The target is a RimJ/RimL family protein N-acetyltransferase from Jiangella.

Target sequence: MRDAGHTTLVTDRLLLRRPQPDDVEIIYDIYRDPRASEYNPSNLLRDRYGAESLYDSWDSHWRTEGFGYWTVLRHESDRPVGFCGLKYMWFHNDQVTNLFYGFDPTWWGRGLAAEAARAAVDWAAKHLPGVAVVARIRPDNTASQRVAVRAGLNRAEHLDGLGFDGLEWVYVTP

Starting nanobody (VHH), numbered sequentially along the chain: QVQLVESGGGLVQAEGSLRLSCLVSGDVKDLEVMGWYRQAPGKQREFVARIIGVRRGYYADSVRGRFTISKDNSKKTLYLQMGSLQPEDTAVYYCRLIDDEDYWGQGTQVTVSS

Predicted complex (target, then binder):
Amino acid sequence: MRDAGHTTLVTDRLLLRRPQPDDVEIIYDIYRDPRASEYNPSNLLRDRYGAESLYDSWDSHWRTEGFGYWTVLRHESDRPVGFCGLKYMWFHNDQVTNLFYGFDPTWWGRGLAAEAARAAVDWAAKHLPGVAVVARIRPDNTASQRVAVRAGLNRAEHLDGLGFDGLEWVYVTP
Amino acid sequence: QVQLVESGGGLVQAEGSLRLSCLVSGDVKDLEVMGWYRQAPGKQREFVARIIGVRRGYYADSVRGRFTISKDNSKKTLYLQMGSLQPEDTAVYYCRLIDDEDYWGQGTQVTVSS
Repeated sequence: MRDAGHTTLVTDRLLLRRPQPDDVEIIYDIYRDPRASEYNPSNLLRDRYGAESLYDSWDSHWRTEGFGYWTVLRHESDRPVGFCGLKYMWFHNDQVTNLFYGFDPTWWGRGLAAEAARAAVDWAAKHLPGVAVVARIRPDNTASQRVAVRAGLNRAEHLDGLGFDGLEWVYVTP
Repeated sequence: QVQLVESGGGLVQAEGSLRLSCLVSGDVKDLEVMGWYRQAPGKQREFVARIIGVRRGYYADSVRGRFTISKDNSKKTLYLQMGSLQPEDTAVYYCRLIDDEDYWGQGTQVTVSS
């Protein structure tokens, strides 16, 4: 992995860049596909306005904090394969970052989410010292759990709780 | 104020070659991620090539084996060596720098005649 500076991350296969307005179409394409929302049905988008709202929220975090969710591309293409990144949140009275990853289902099974998530976690260790990275994952979503572990997070059972779509298992940086 | 200025375009016969240059001026934090894009009349802009650092070049399928991307950071210049040109390569070619902000050049016309 090469450190490409403050807002762009470069891995062996992936370029992670700040989201742009044109990425709204990819947000919509991913989250209107029921496969992408199987374990979090509340994420399913029914129209493009939902994708615009997500982009606006993501961009707002970038404007105020200087980091956020990245648009993920393969090096040989300009069509995004997914999104991955970090956003501040309050969690059990501490400020942490929430680790997010959501990829086009046609790209699953190739280790791309884990590669992107590892890059994001490594970025946080360097630039946000003392701030934990947290992933909250449905218990039956074993693929997402493997991504969190490969990104360097550990199971933290004592932090489990209810999310919008049901019980969430918590993974956190050591 | 960052500016990207392309040059080297022109008219060339099929099977010919051209070399495009893109000069970056102004204060940039780094030149790590740069690329070439193109847009033919009536078509959407498409990715052509990307370079990361000075050694890792990546290409769209349509140009792989025919085009070579390179960069000289000391001259702040990105290059695209285009060989075995075909009429389908006719387009305006744009230089791009991906940093905190997304910088684009104004484009240079490449026309390949049969």

All structures and mutation effects described here are computational predictions, not measurements.

## Round 1

The binder mutations p.Glu32Asp/p.Ile52Val are predicted to destabilize the complex greatly relative to the starting design. Glu32 has no lasting target contact, whereas Ile52 in CDR2 rests against target Val10 and His75. The shorter valine may cover that patch poorly, but the variant cannot be placed reliably enough to tell.

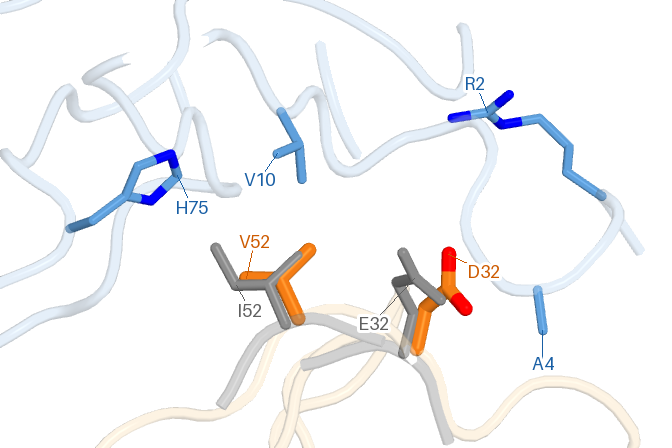
Binder p.Glu32Asp/p.Ile52Val near target Val10 and His75, with old side chains gray, new ones orange and target residues blue. Dashes in these pictures mark polar contacts in a single prediction; a bond that most other predictions lack is treated as absent in the text.

## Round 2

With p.Ile52Leu/p.Gly53Tyr/p.Arg56Leu/p.Tyr58Glu, computed binding goes down sharply. These CDR2 mutations reshape Ile52 and replace the Tyr58 ring, which lies against target His75 and Glu76. A glutamate there could repel Glu76, although no dependable binding geometry emerges to show this.

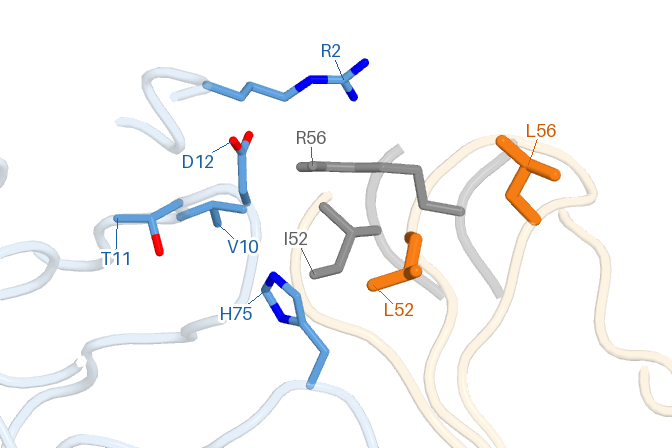
Binder p.Ile52Leu/p.Arg56Leu, overlaid on the earlier design's pose, near target Val10, Thr11, Asp12 and His75.

## Round 3

The CDR3 variant p.Arg96Lys/p.Ile98Glu is far less likely to bind, by the model. Arg96 hydrogen-bonds to target Gln20 and forms a salt bridge with target Asp78; lysine retains the charge but neither interaction. Glu98 only grazes target Arg17, against which isoleucine packs, so the opposite charges yield no compensating salt bridge.

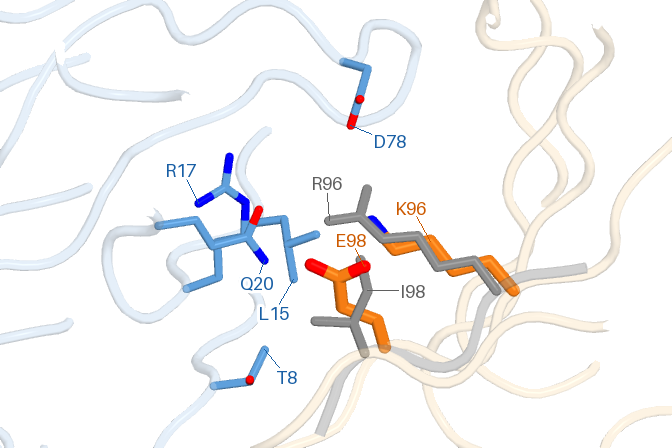
Binder p.Arg96Lys/p.Ile98Glu near target Leu15, Arg17, Gln20 and Asp78.

## Round 4

With p.Glu32Asn/p.Tyr58Phe, computed binding goes up, and both mutations are carried forward. Asn32 in CDR1 now brushes target Arg2 and Val10. Phe58 preserves the packing against target His75 and Glu76, suggesting that the tyrosine hydroxyl is dispensable. These small differences do not clearly explain the gain.

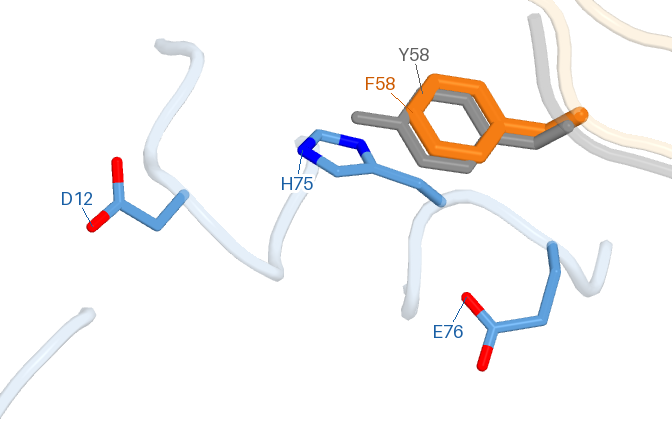
Binder p.Tyr58Phe beside target Asp12, His75 and Glu76.

## Round 5

Adding p.Lys29His/p.Arg50Lys to the best design so far is predicted to destabilize the complex severely, leaving its geometry uncertain. Before mutation, Lys29 pairs with target Asp3, while Arg50 bridges to target Asp78 and hydrogen-bonds to the backbone of target Arg74, His75 and Ser77. Lysine probably cannot reproduce the network of arginine's broad guanidinium group, though either mutation may contribute.

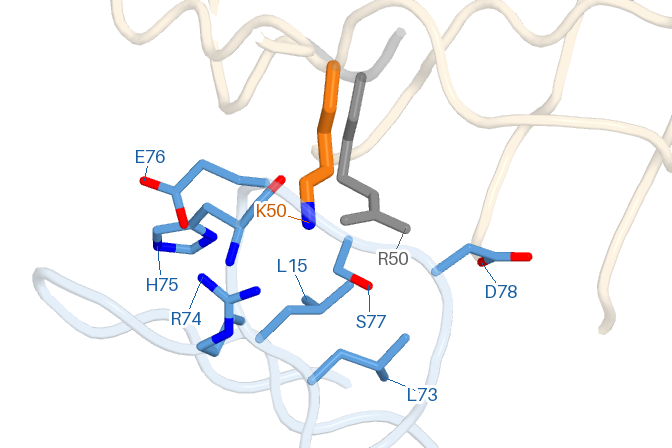
Binder p.Arg50Lys facing target Leu15 and the stretch from Leu73 to Asp78.

## Round 6

For p.Phe58Leu/p.Arg96His, computed binding goes down steeply, and the binder has no reliable placement. Leucine removes the flat ring facing target His75 and Glu76. Histidine, shorter than arginine and mostly neutral, plausibly fails to engage target Gln20 and Asp78.

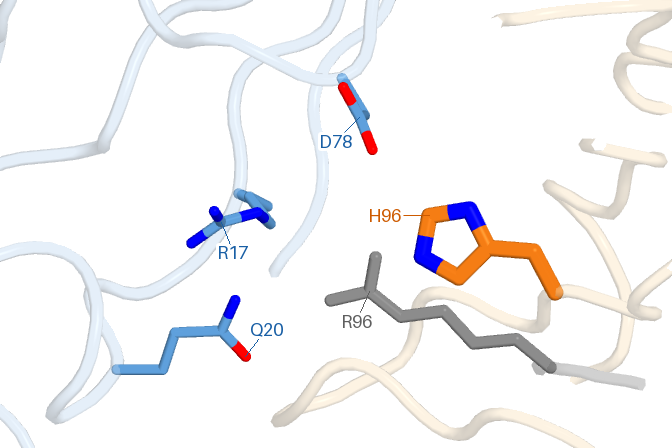
Binder p.Arg96His near target Arg17, Gln20 and Asp78.

## Round 7

The pair p.Lys29Pro/p.Asp99Leu is predicted to stabilize the complex and is retained. In CDR1, position 29 trades its salt bridge with target Asp3 for packing against target Gly5. In CDR3, position 99 loses a backbone hydrogen bond to target Thr7 and lightly contacts target Gly5 and Thr8, while binder Asp100 also settles against Gly5. Closer fit around this glycine, whose backbone is unshielded by a side chain, may outweigh the lost polar contacts.

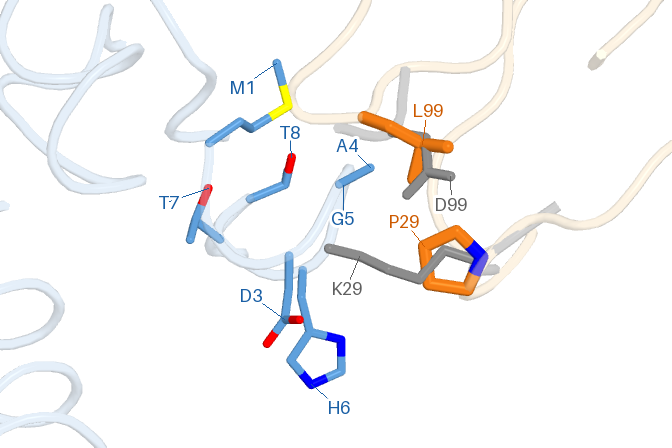
Binder p.Lys29Pro/p.Asp99Leu along target Asp3 to Thr8.

## Round 8

A binder carrying p.Pro29Lys/p.Ile52Val is less likely to bind, by the model, than the best design so far. The restored lysine does not recover its salt bridge, and binder positions 29 and 100 both lose their packing against target Gly5. Val52 still reaches target Val10 but no longer His75. Either loss could account for the decline.

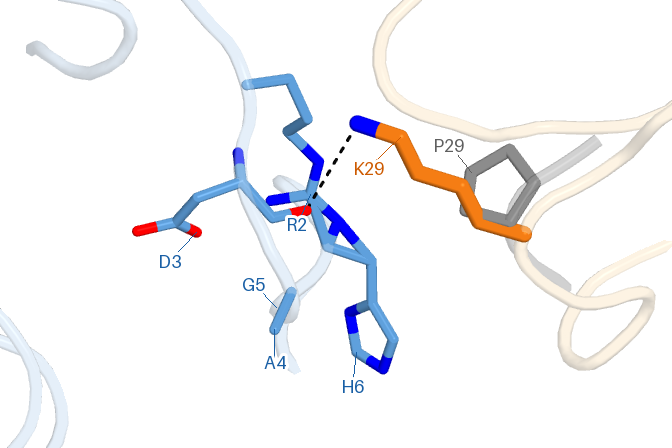
Binder p.Pro29Lys beside target Arg2 to His6.

## Round 9

After p.Phe58Trp/p.Tyr59Ile in CDR2, computed binding goes down markedly. Trp58 still lies against target His75 and Glu76, position 59 gives up only a glancing contact with Glu76, and binder Asp100 slips off target Gly5. The contacts do not explain so large a drop.

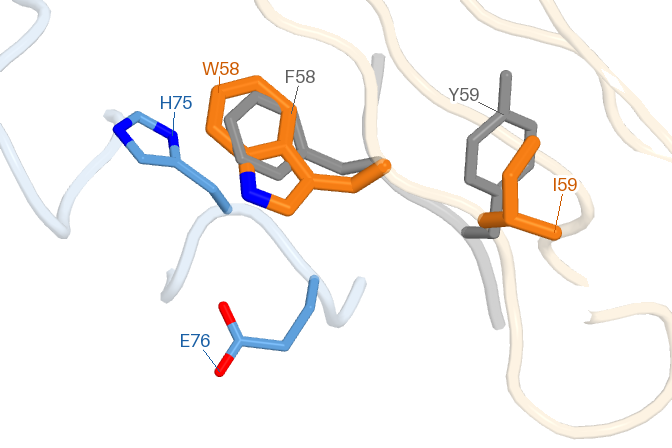
Binder p.Phe58Trp/p.Tyr59Ile next to target His75 and Glu76.

## Round 10

Together, p.Asp30Asn/p.Asp100Gln/p.Glu101His/p.Asp102Ser make the nanobody more likely to bind, by the model, and all are carried forward. Asn30 hydrogen-bonds to the backbone of target Gly5. Gln100 makes backbone hydrogen bonds with target Asp3 and Thr7, packs against target Thr7, Arg18 and Trp62, and hydrogen-bonds to Arg18.

Target Asp3 also gains a backbone hydrogen bond with binder His101, a hydrogen bond with binder Tyr103 and packing with binder Leu99. Removing acidic side chains may let CDR3 approach this aspartate, but no single mutation can be credited.

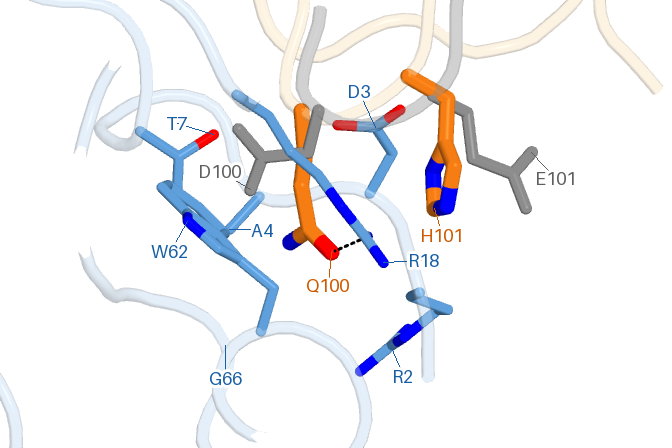
Binder p.Asp100Gln/p.Glu101His among target Asp3, Thr7, Arg18 and Trp62.

## Round 11

The combination p.Phe58Thr/p.Arg96Thr is predicted to destabilize the complex strongly, with no trustworthy arrangement of the chains. Small, neutral threonine presumably replaces neither the aromatic surface against target His75 and Glu76 nor the long cationic reach to target Asp78.

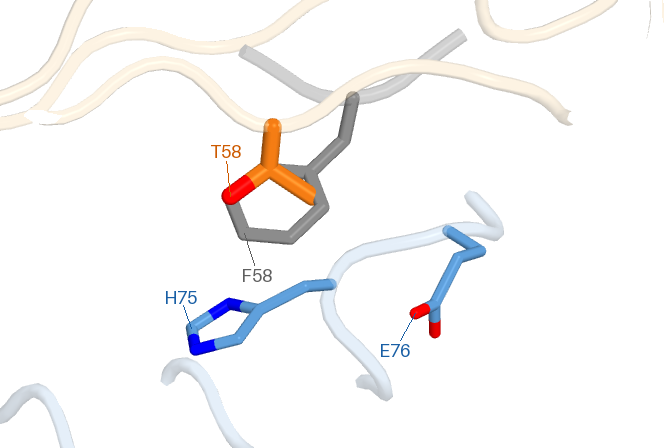
Binder p.Phe58Thr opposite target His75 and Glu76.

## Round 12

With p.Val54Glu/p.Gly57Thr/p.Gln100Glu/p.His101Leu, computed binding goes down. Positions 54 and 57 make no persistent contact before or after. Glu100 forms a salt bridge with target Arg18, and Leu101 leans on the same residue, but binder positions 99, 100, 101 and 103 lose interactions with target Asp3. Renewed negative charge in CDR3 may cost more at Asp3 than it gains at Arg18.

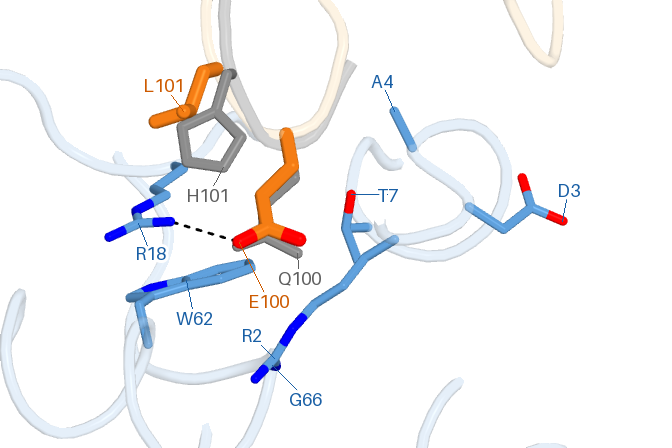
Binder p.Gln100Glu/p.His101Leu near target Arg2, Asp3, Thr7, Arg18 and Trp62.

## Round 13

The p.Val33Met/p.Tyr103Gln variant is much less likely to bind, by the model, and its position on the target is unresolved. In the best design so far, Val33 in CDR1 sits against target Leu15, and Tyr103 packs against and hydrogen-bonds to target Asp3. Methionine may crowd the former site, while glutamine lacks the ring used at the latter.

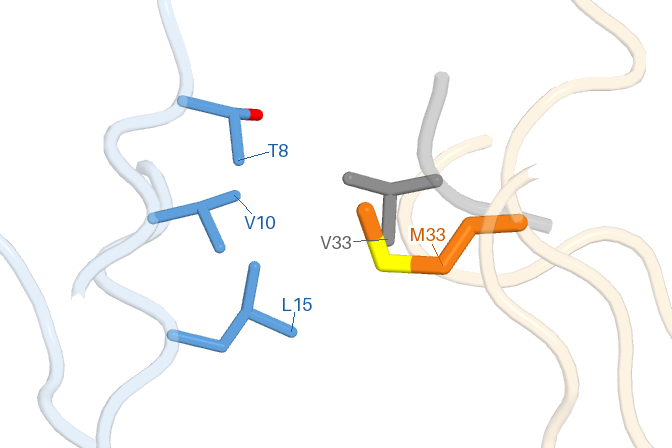
Binder p.Val33Met beside target Thr8, Val10 and Leu15.

## Round 14

On introducing p.Arg56Ile/p.Arg96Asn, computed binding goes down substantially. Arg56 in CDR2 by now hydrogen-bonds to target His75 and the backbone of target Asp12, which an isoleucine side chain cannot do. Asn96 loses target Gln20 and Asp78, and binder Tyr103 loses its hydrogen bond to target Asp3. A new bond from binder Ser102 to Gln20 appears insufficient to compensate.

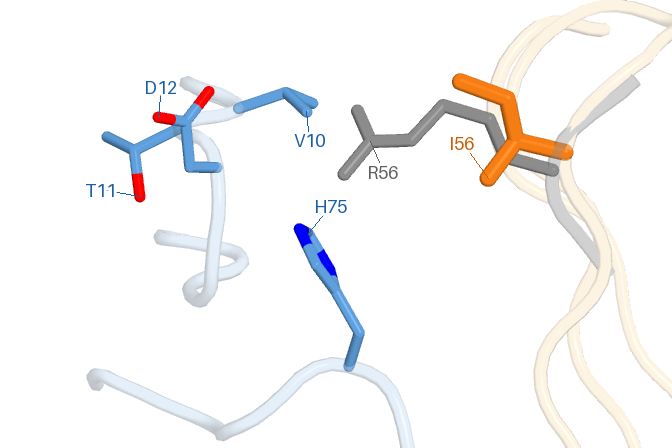
Binder p.Arg56Ile near target Val10, Thr11, Asp12 and His75.

## Round 15

The CDR3 mutations p.Leu99Trp/p.Tyr103Asp are predicted to destabilize the complex greatly. Position 99 shifts from target Asp3 and Thr8 to Ala4 and Thr7, and Asp103 makes no sustained contact. Binder Gln100 also loses its hold on target Asp3 and Arg18. Tryptophan's bulk, or repulsion between the aspartates, may displace the loop.

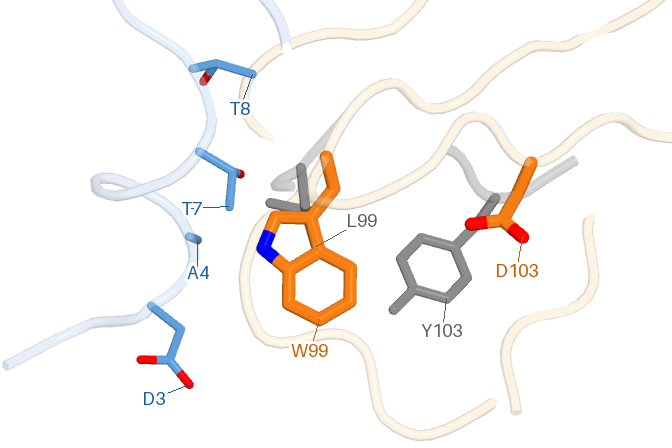
Binder p.Leu99Trp/p.Tyr103Asp alongside target Asp3, Ala4, Thr7 and Thr8.

## Final design

The best design overall comes from round 10 and is far more likely to bind, by the model, than the starting nanobody. It carries p.Lys29Pro/p.Asp30Asn/p.Glu32Asn/p.Tyr58Phe/p.Asp99Leu/p.Asp100Gln/p.Glu101His/p.Asp102Ser.

Final sequence: QVQLVESGGGLVQAEGSLRLSCLVSGDVPNLNVMGWYRQAPGKQREFVARIIGVRRGFYADSVRGRFTISKDNSKKTLYLQMGSLQPEDTAVYYCRLILQHSYWGQGTQVTVSS

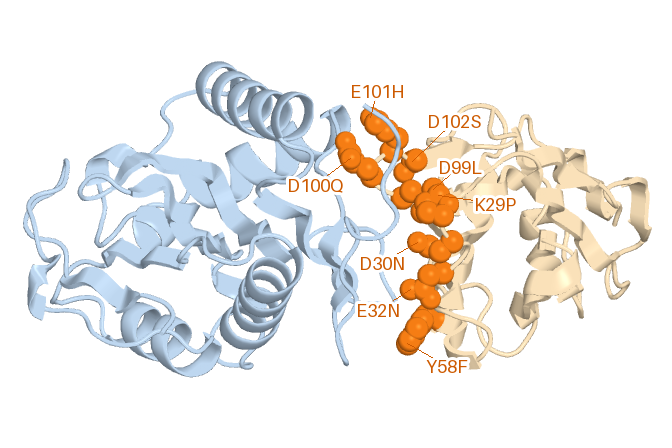
The final complex, with the target pale blue, the binder pale orange and side chains that differ from the start as orange spheres.

The predictions favor binder arginines at 50 and 96, which join framework Tyr37 around target Asp78, and at 56, beside target Asp12 and His75. They favor branched hydrophobic residues, Val33 and Ile52, against target Leu15 and Val10, and the rings of Phe47 and Phe58 along the target's His75 to Asp78 loop. Facing the target's N-terminal segment, they prefer largely uncharged binder residues: Pro29 and Leu99 for packing, and Asn30, Gln100, His101 and Tyr103 for side-chain or backbone hydrogen bonds.

Because the mutations come in groups, each positional preference is an inference. With that caveat, the predictions argue against replacing the interface arginines, even with lysine at 50 or 96, shortening Ile52, exchanging Phe58 for a smaller residue or tryptophan, and placing acidic CDR3 side chains near target Asp3.